# Designing a minibinder for 2-hydroxy-6-oxo-6-phenylhexa-2,4-dienoate hydrolase

The target is 2-hydroxy-6-oxo-6-phenylhexa-2,4-dienoate hydrolase from Pseudoalteromonas.

Target sequence: MKWLILGALLFLQGCSSNYFLYSPNDKIVFSKDDFSHPVKDSFIRSRSGNTLHLQHHLSDNPQGLVIHFHGNRGNLSQTVEKVVWLVDEGYDVMLVDYSGYGLSNGKPTRENLALDAQTVFEISHGLAHQHKVIVATSMGGAIALDGLAKSKLERYFDLLVIDSSFDSYQNLARDVVANVPIAKWFSSRIPALVSDERSPASNIKQIVNIDTIIAHCNDDRLIPITRGKALYQVAGDNSQFWQFNGCRHARTFTDEFPNNQQRLLAHIRKNRGASLVASNTLTSP

Starting binder: MKTSKVKKGNTEFVLTRVDDENMSRITLAAYKDGKFDRIIFEFFILAYPDDGPSVPNDEYIDKDVKEVLKKIFKYLKKDPLTDEEIEKLMKVL

Predicted complex (target, then binder):
């Protein structure tokens, strides 16, 4: 028993937190030909030095752009269902696979993923869409906030939606440890080994001028709603908190929950109207 | 502008490379029976003048493009290119 416990502690101290945070794969769920609208695949060399897969779903007459940042598991061919319904509502949709995900090369680290997100915001800023909406899901919230803060491009985006996310890597680790019987014995020590570097709470303090929705399903069994509420508590006056019931982790705005989609779509449309009025008063040559 | 082609059945794949001062753009297009069908992918290599990575040399570009050529057709649920077909396309790089 003493040697097994010591071995587990030494193993945890010697392992990168990346093994516990990221679960990428290259399994293809949806392909380009599964959609009736045009789909474009592109590859770009990121600021991380890695080659990223981007996928663009095109609306016939786009009213704007939705940029999706997915969570820690899978790849863009698996997460596309969370946002692709917006194509029929008049939005181009951009998906990214981070370093080490799907067809992207390299390895997922907090630094690489922040640089990847920064690159995606730089590309998205260069696109001609008059309305730009960021939708970030689960760990994608941490990644998007980190990259947006690093990019200094906040003012060029109109709406930030953070769904099923968290405030701190350490606080999330505390919640996980508190629910595991043997890990409760180490409860104060194991979470302290998890770096809080690049956590959403520190980054969201810099994101004070974009309309922000922090959404969370009350029944989220993976990331408790208290993590979303804690993120909201440190967010600026530009933020709202949206609680939903009867939904699951990271599925708040999927086709399973059409009322939730309608609430989001109504806000997207209201935000577009306000953004176009502001643009017309400020951007005359 | 540099171009390489390979024919596979009634489909011709055309790999095109365009370089300018700040960007390399590599495009794979498909033509069916002589008519444009679609862009399979575009590959962008940007210069980052600040603290980002420098433009890679051609050896790194060739490696990354070859990896995409090997994998993209599985992603499209299409028959993959053979190694010979890939090497023929890579002559543009």
């Amino acid at each position: 028993m003493k040697w097994l416990i010591l071995g587990a502690l030494l193993f945890l101290q010697g392992c990168s937190s990346n093994y516990f945070l990221y679960s990428p794969n290259d399994k293809i769920v949806f392909s380009k030909d599964d959609f009736s609208h045009p789909v474009k695949d592109s590859f770009i060399r990121s600021r991380s030095g890695n080659t990223l897969h981007l996928q663009h779903h095109l609306s016939d007459n786009p009213q704007g752009l939705v940029i999706h940042f997915h969570g820690n598991r899978g790849n863009l061919s698996q997460t596309v269902e969370k946002v692709v319904w917006l194509v029929d509502e008049g939005y181009d949709v951009m998906l990214v696979d981070y370093s080490g995900y799907g067809l992207s090369n390299g390895k997922p680290t907090r630094e690489n993923l922040a640089l990847d997100a920064q690159t995606v915001f730089e590309i998205s800023h260069g696109l001609a869409h008059q309305h730009k909406v960021i939708v970030a899901t689960s760990m994608g919230g941490a990644i998007a906030l980190d990259g947006l803060a690093k990019s200094k491009l906040e003012r060029y985006f109109d709406l930030l939606v953070i769904d099923s996310s968290f405030d701190s890597y350490q606080n999330l680790a505390r919640d996980v440890v508190a629910n595991v019987p043997i890990a409760k014995w180490f409860s104060s020590r194991i979470p302290a080994l998890v770096s809080d570097e690049r956590s959403p709470a520190s980054n969201i303090k810099q994101i004070v001028n974009i309309d922000t929705i922090i959404a969370h399903c009350n029944d989220d069994r993976l990331i408790p709603i208290t993590r979303g509420k804690a993120l909201y508590q440190v967010a600026g006056d530009n933020s709202q908190f949206w609680q939903f019931n009867g939904c699951r982790h990271a599925r708040t705005f999927t086709d399973e929950f059409p009322n939730n989609q309608q609430r989001l779509l109504a806000h997207i449309r209201k935000n577009r109207g306000a953004s176009l009025v502001a643009s017309n008063t400020l951007t005359s040559p | 502008m540099k171009t390489s082609k390979v024919k596979k059945g009634n489909t011709e794949f055309v790999l095109t490379r365009v370089d300018d001062e700040n960007m390399s753009r590599i495009t794979l297009a498909a033509y069916k029976d002589g008519k444009f069908d679609r862009i399979i992918f575009e590959f962008f290599i940007l210069a980052y003048p600040d603290d980002g990575p420098s433009v890679p040399n051609d050896e790194y570009i060739d490696k990354d493009v070859k990896e995409v050529l090997k994998k993209i057709f599985k992603y499209l649920k299409k028959d993959p290119l053979t190694d010979e077909e890939i090497e023929k396309l890579m002559k543009v790089l």

All structures here are modelled, so every effect on binding is a prediction rather than a measurement.

## Trial 1: Tyr43, Ile69 and His76

Are tyrosine in place of the binder's Phe43, isoleucine in place of Leu69 and histidine in place of Leu76 expected to increase affinity? Yes, a large increase is expected, making this the best design so far.

Leu76, on the binder's first helix, only rests against target Lys32. Histidine also touches target Ser31 and hydrogen-bonds to Asp41 and the Lys32 backbone, so it probably suits this polar patch better. Tyr43, on the fourth strand, stays against target Phe43, while position 69 makes no lasting contact either way.

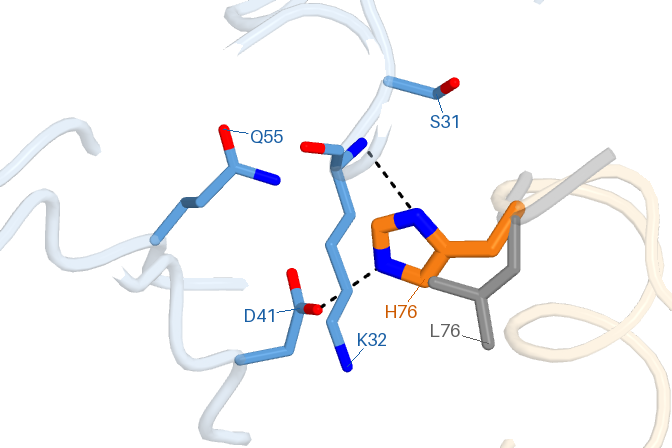
Histidine in place of Leu76 near target Ser31, Lys32 and Asp41, with the old side chain gray, the new orange and target residues blue. These views use one predicted model apiece and draw its polar contacts as dashes; the text goes by what most predictions agree on, which may be fewer bonds.

## Trial 2: Ser42, Asn48 and His78

Would you expect serine in place of Glu42, asparagine in place of Tyr48 and histidine in place of Lys78 to loosen the binder's hold? Yes, it is predicted to loosen greatly.

In a binder loop, Tyr48 lies against target Ser46 and Arg47 and hydrogen-bonds to the Arg45 backbone. The shorter asparagine only grazes target Arg47, and His78 loses lysine's salt bridge to target Asp33. Ser42 preserves the backbone pairing with the target, so the loops are likelier culprits.

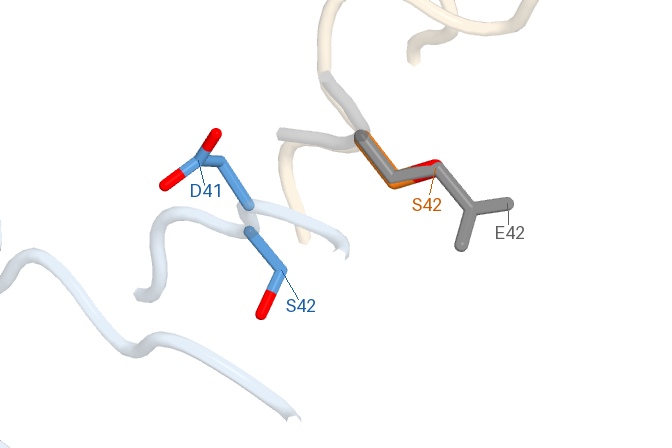
Serine in place of Glu42, beside target Asp41 and Ser42.

## Trial 3: Trp48, Ile54 and Gln55

How would you describe the impact on binding of tryptophan in place of Tyr48, isoleucine in place of Ser54 and glutamine in place of Val55? Negative, most likely.

Tryptophan reaches target Thr119 and Glu122, but both Tyr48's hydrogen bond and Ser54's backbone bond to target Arg45 vanish. The binder's Pro53 and Pro56 also lose contact, suggesting a poorly seated loop.

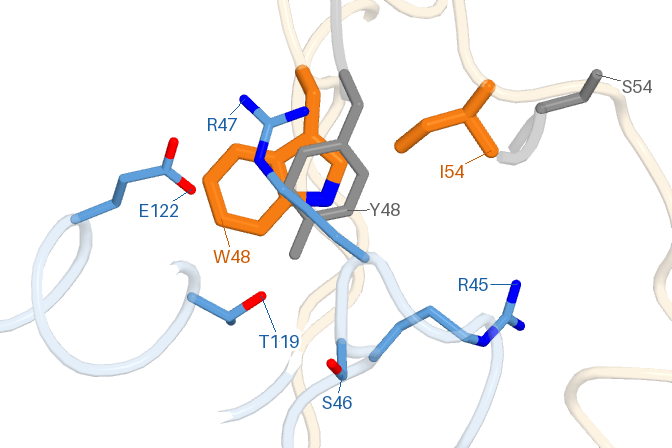
Tryptophan in place of Tyr48 and isoleucine in place of Ser54, near target Arg45, Arg47, Thr119 and Glu122.

## Trial 4: Gly53, Leu76 and Glu78

Are glycine in place of Pro53, leucine in place of His76 and glutamate in place of Lys78 expected to increase affinity? No; essentially no change is expected, and trial 1 remains the best design so far.

Proline's packing on target Arg47 and Gly49 goes, along with histidine's hydrogen bonds and lysine's salt bridge. New links may compensate: binder Tyr43 hydrogen-bonds to target Thr51, and binder Asp64 pairs with target Arg45.

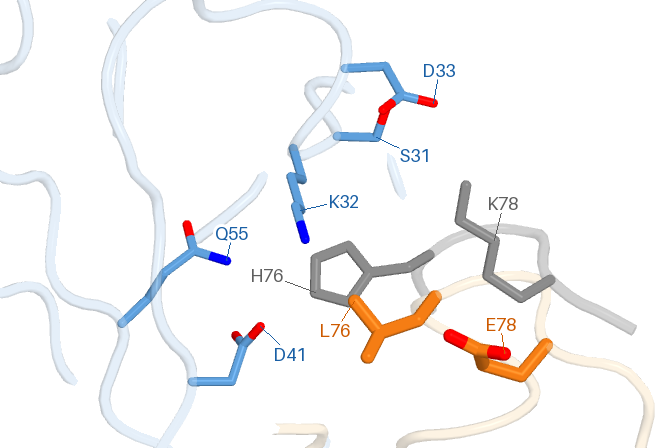
Leucine in place of His76 and glutamate in place of Lys78, near target Lys32, Asp33 and Asp41.

## Trial 5: Ala53, Asn72 and Ser76

Would you expect alanine in place of Pro53, asparagine in place of Ile72 and serine in place of His76 to loosen the hold? Yes, sharply, by prediction.

Ile72 packs from the helix onto target Asp41 and Phe43, which polar asparagine hardly touches. Ala53 and Ser76 make no lasting contact. Since trial 4 tolerates losses at 53 and 76, the missing hydrophobic cover at 72 is a plausible cause.

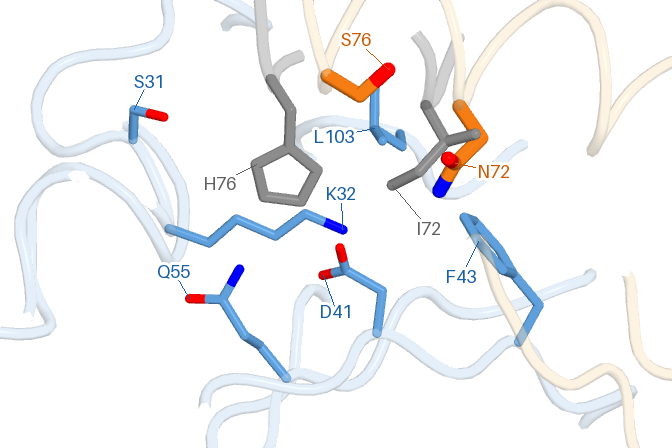
Serine in place of His76 and asparagine in place of Ile72, near target Lys32, Asp41 and Phe43.

## Trial 6: Gln48, Gln56 and Tyr71

What impact on binding would glutamine in place of Tyr48, glutamine in place of Pro56 and tyrosine in place of Lys71 have? Strongly negative, most likely.

Neither glutamine keeps the old ring's contact with target Arg45, and Tyr71 only brushes target Leu103, where lysine packs. The binder shifts, and its Phe44 loses a backbone bond to target Arg45.

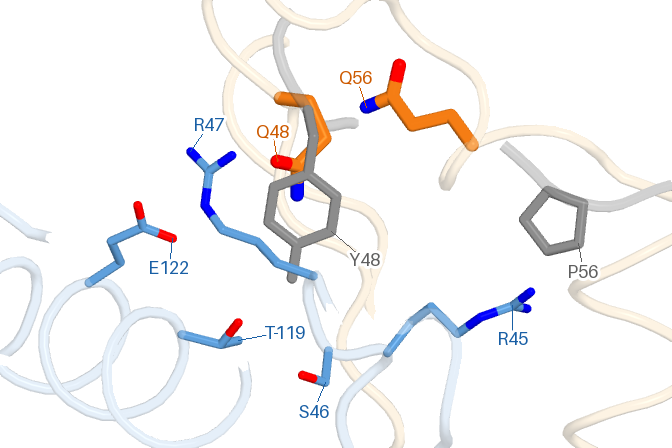
Glutamine in place of both Tyr48 and Pro56, near target Arg45, Ser46 and Arg47.

## Trial 7: Phe43, His44 and Leu76

Are phenylalanine in place of Tyr43, histidine in place of Phe44 and leucine in place of His76 expected to increase affinity? No; a large decrease is expected.

His44 keeps the strand's backbone bonds but loses phenylalanine's packing on target Ser42 and Ile44, perhaps because its ring is smaller and more polar. The other replacements reverse two from trial 1 and remove His76's hydrogen bonds, so the cost may be shared.

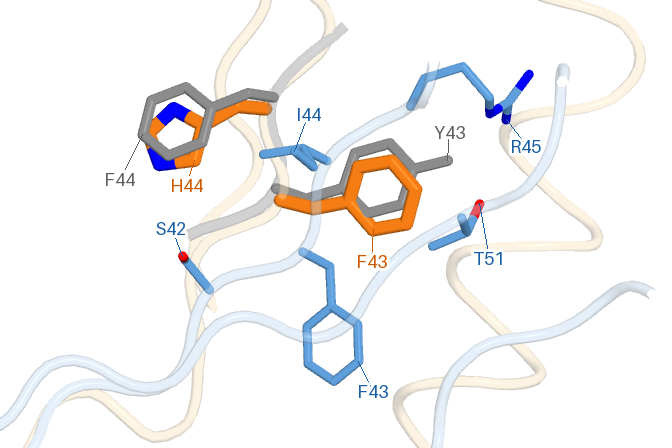
Histidine in place of Phe44 and phenylalanine in place of Tyr43, beside target Ser42, Phe43 and Ile44.

## Trial 8: Trp41, Leu51 and Phe75

Would you expect tryptophan in place of Phe41, leucine in place of Asp51 and phenylalanine in place of Tyr75 to loosen the hold? Yes, it loosens in the model.

Tyr75, on the helix, nestles among target Ile28, His53, Ser77 and Leu103 and hydrogen-bonds to Gln55. The binder now shifts, leaving Phe75 with only target Leu103. Trp41 keeps target Phe43 but loses Asp41, and its bulk could contribute to the shift. Position 51 remains marginal.

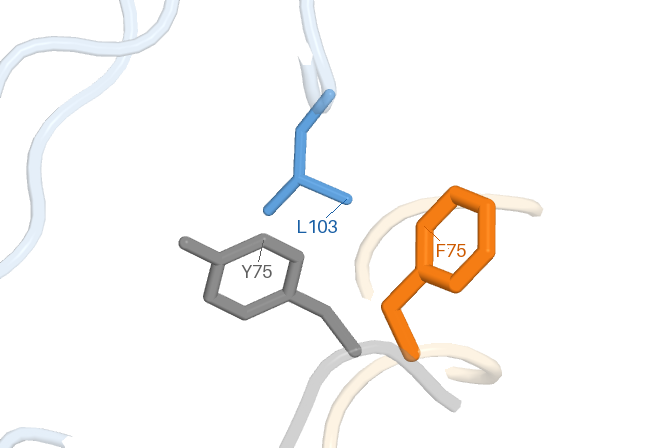
Phenylalanine in place of Tyr75 near target Leu103, with the old binder laid onto the new pose.

## Trial 9: His48, Asn51 and Ile68

How would you describe the impact on binding of histidine in place of Tyr48, asparagine in place of Asp51 and isoleucine in place of Val68? Probably negative.

Asn51 gains hydrogen bonds to target Arg47, and Ile68, on the helix, adds target Thr51 to valine's contact with Phe43. These gains apparently fail to offset His48 losing the target and binder Asp50 losing its salt bridge to target Arg47.

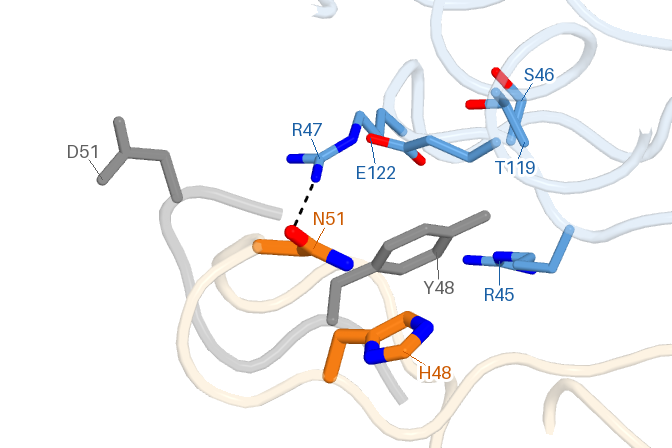
Histidine in place of Tyr48 and asparagine in place of Asp51, near target Arg45, Ser46 and Arg47.

## Trial 10: Gln44, His60 and Tyr78

Are glutamine in place of Phe44, histidine in place of Tyr60 and tyrosine in place of Lys78 expected to increase affinity? No; a decrease is expected.

Like histidine, Gln44 retains the backbone bonds without covering target Ser42 and Ile44, again suggesting that a hydrophobic ring matters. Tyr78 forfeits the salt bridge to target Asp33, while position 60 only skims the target either way.

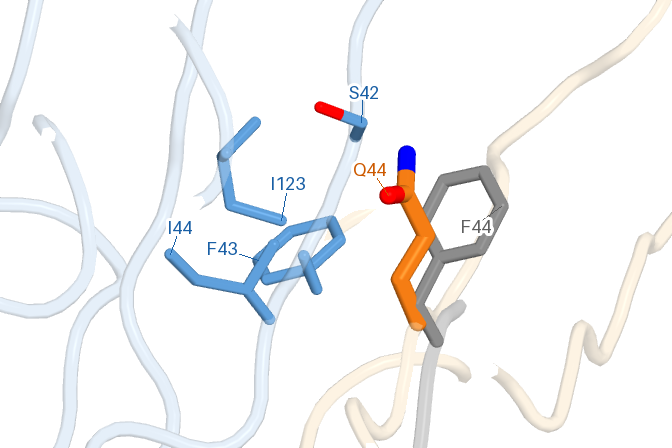
Glutamine in place of Phe44, beside target Ser42, Phe43 and Ile44.

## Trial 11: Phe43, Ile68 and Leu76

Would you expect phenylalanine in place of Tyr43, isoleucine in place of Val68 and leucine in place of His76 to loosen the hold? Yes, the predicted loosening is large.

Binder Phe43 touches more of the target strand than tyrosine does, and Ile68 stays on target Phe43. However, Leu76 cannot make histidine's hydrogen bonds, and binder Pro53 and Pro56 lose contact. Trial 4 tolerates Leu76 alongside Tyr43, so losing tyrosine and histidine together may be what hurts.

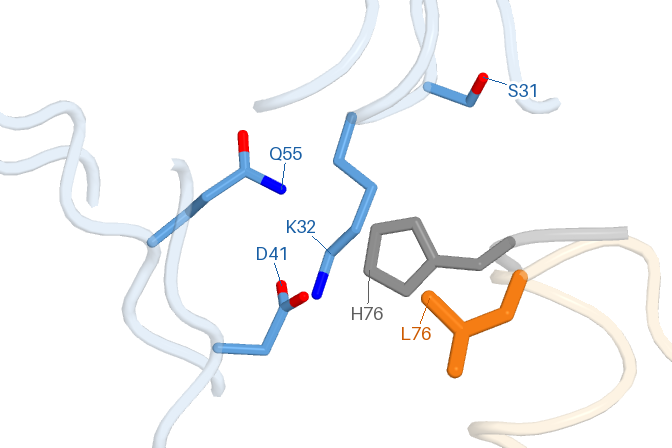
Leucine in place of His76, near target Ser31, Lys32 and Asp41.

## Trial 12: Tyr38, Arg55 and Asn60

What impact on binding would tyrosine in place of Arg38, arginine in place of Val55 and asparagine in place of Tyr60 have? Negligible, most likely, so the best design so far stands.

Tyr38 removes a positive charge near target Lys32 but scarcely touches it. Val55 and Tyr60 have only glancing contacts to lose, so all three positions seem peripheral.

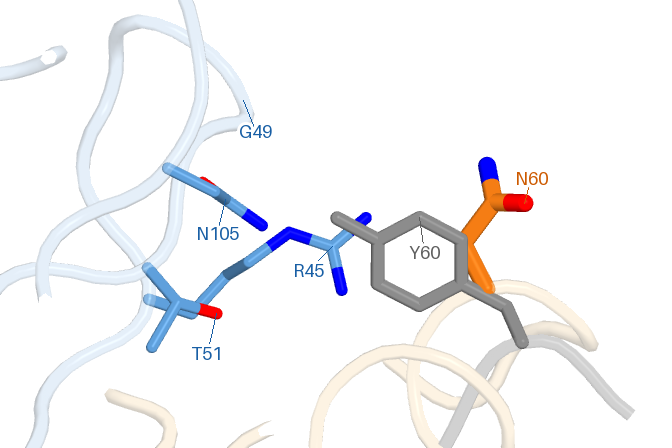
Asparagine in place of Tyr60, near target Arg45, Thr51 and Asn105.

## Trial 13: Tyr41, Ala42 and Val71

Are tyrosine in place of Phe41, alanine in place of Glu42 and valine in place of Lys71 expected to increase affinity? No; a steep decrease is expected.

The binder docks differently, with Ala42 bonding to the backbone of target Arg45 instead of Asp41 and Phe43. Tyr41 loses target Asp41 and Phe43, and Val71 loses target Leu103. The contacts do not reveal which replacement drives the move.

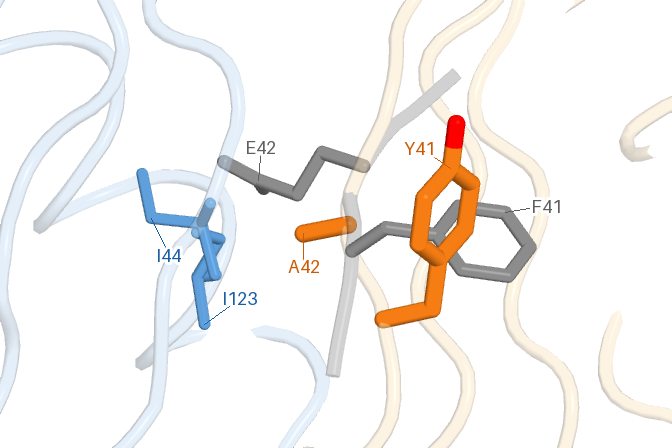
Alanine in place of Glu42 and tyrosine in place of Phe41 near target Ile44 and Ile123, with the old binder laid onto the new pose.

## Trial 14: Asn53, Trp55 and Asn78

Would you expect asparagine in place of Pro53, tryptophan in place of Val55 and asparagine in place of Lys78 to loosen the hold? Yes, a looser hold is predicted.

None of the new loop residues stays in contact, so proline's packing and lysine's salt bridge go unreplaced. Trial 4 absorbs similar losses, but it gains links elsewhere that are absent here.

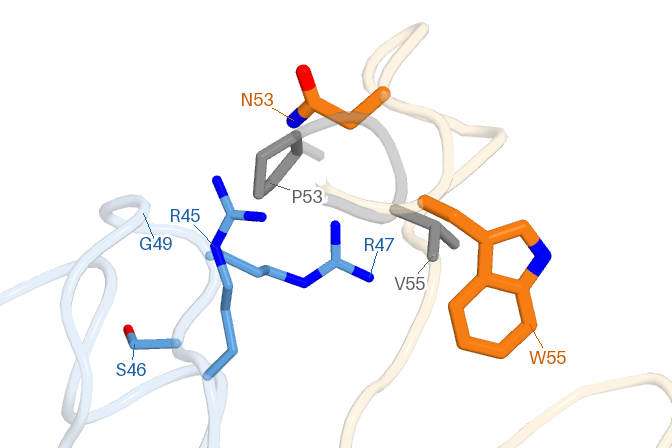
Asparagine in place of Pro53 and tryptophan in place of Val55, near target Arg45, Arg47 and Gly49.

## Trial 15: Lys64, Thr68 and Leu76

How would you describe the impact on binding of lysine in place of Asp64, threonine in place of Val68 and leucine in place of His76? Negative, in all likelihood.

From the helix, Asp64 hydrogen-bonds to target Thr51 and Asn105, which lysine merely brushes. Thr68 still meets target Phe43, but Leu76 keeps only target Lys32. Losing polar anchors at both ends of the helix may explain the decline.

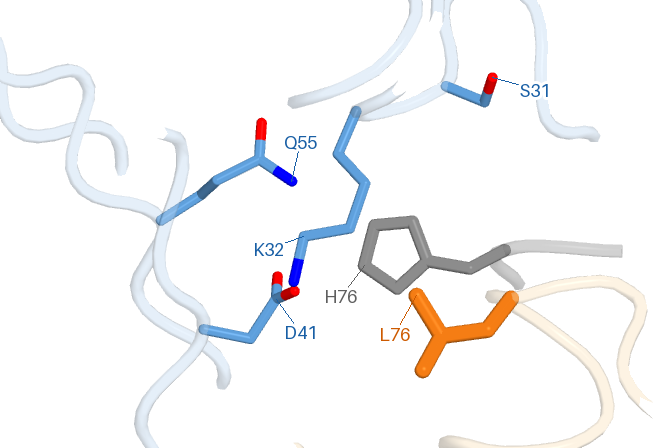
Leucine in place of His76, beside target Ser31, Lys32 and Asp41.

## Trial 16: Phe48, Ala72 and Glu78

Are phenylalanine in place of Tyr48, alanine in place of Ile72 and glutamate in place of Lys78 expected to increase affinity? No; a large decrease is expected.

Lacking tyrosine's hydroxyl, Phe48 loses the bond to target Arg45 and settles against Arg47, Thr119 and Glu122, as tryptophan does. Little Ala72 hardly reaches target Phe43, and Glu78 finds no partner. Both the hydroxyl and the hydrophobic bulk are probably missed.

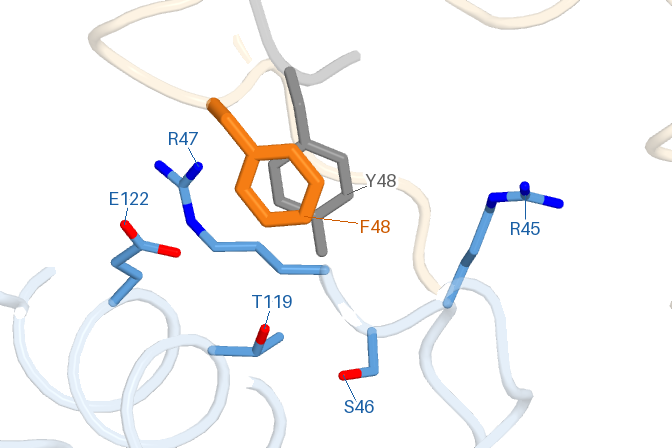
Phenylalanine in place of Tyr48, near target Arg45, Arg47, Thr119 and Glu122.

## Trial 17: Ile68, Phe75 and Glu78

Would you expect isoleucine in place of Val68, phenylalanine in place of Tyr75 and glutamate in place of Lys78 to loosen the hold? No, it is predicted to tighten, making this the best design so far.

Phe75 gives up the hydrogen bond to target Gln55 but keeps tyrosine's packing, adds target Leu76 and bonds through its backbone to target Ser31. Glu78 trades lysine's partner, target Asp33, for a salt bridge with Lys32. Ile68 stays on target Phe43, and binder Tyr43 hydrogen-bonds to target Thr51. Each replacement also appears in a design predicted to be weaker, so the benefit seems to depend on the combination.

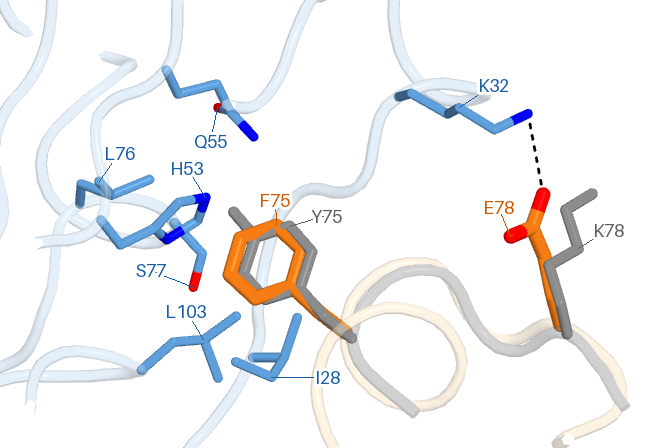
Phenylalanine in place of Tyr75 and glutamate in place of Lys78, near target Ile28, Lys32, His53 and Leu103.

## What the predictions favor

The best design overall carries the replacements from trials 1 and 17, and is predicted to bind far better than the start.

Final binder: MKTSKVKKGNTEFVLTRVDDENMSRITLAAYKDGKFDRIIFEYFILAYPDDGPSVPNDEYIDKDVKEIIKKIFKFHKEDPLTDEEIEKLMKVL

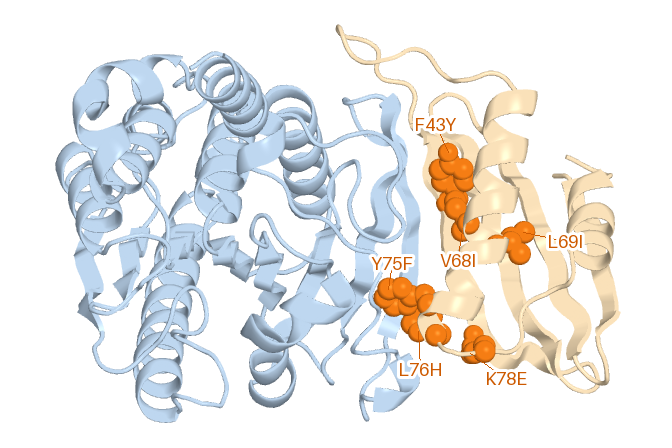
The final complex, with the target pale blue, the binder pale orange and side chains that differ from the start as orange spheres.

The predictions favor a binder strand whose positions 42 and 44 pair with the backbone of target residues 41 to 45. Phe44 covers target Ile44, while Phe41, Tyr43, Ile68 and Ile72 surround target Phe43 with aromatic and branched side chains. A ring at binder position 75 fills the patch around target Ile28, His53 and Leu103, with Lys71 alongside.

Polar anchors border this core: Tyr48 to the backbone of target Arg45, Asp50 to target Arg47, Asp64 to target Thr51 and Asn105, His76 to target Lys32 and Asp41, and Glu78 to target Lys32.

Although no replacement is tested alone, the models argue against replacing Tyr48, putting polar residues at 44, putting small or polar ones at 72, or losing Tyr43 and His76 together. Replacements at 41 and 71 also call for caution, since each comes with a displaced binder and weaker predicted binding.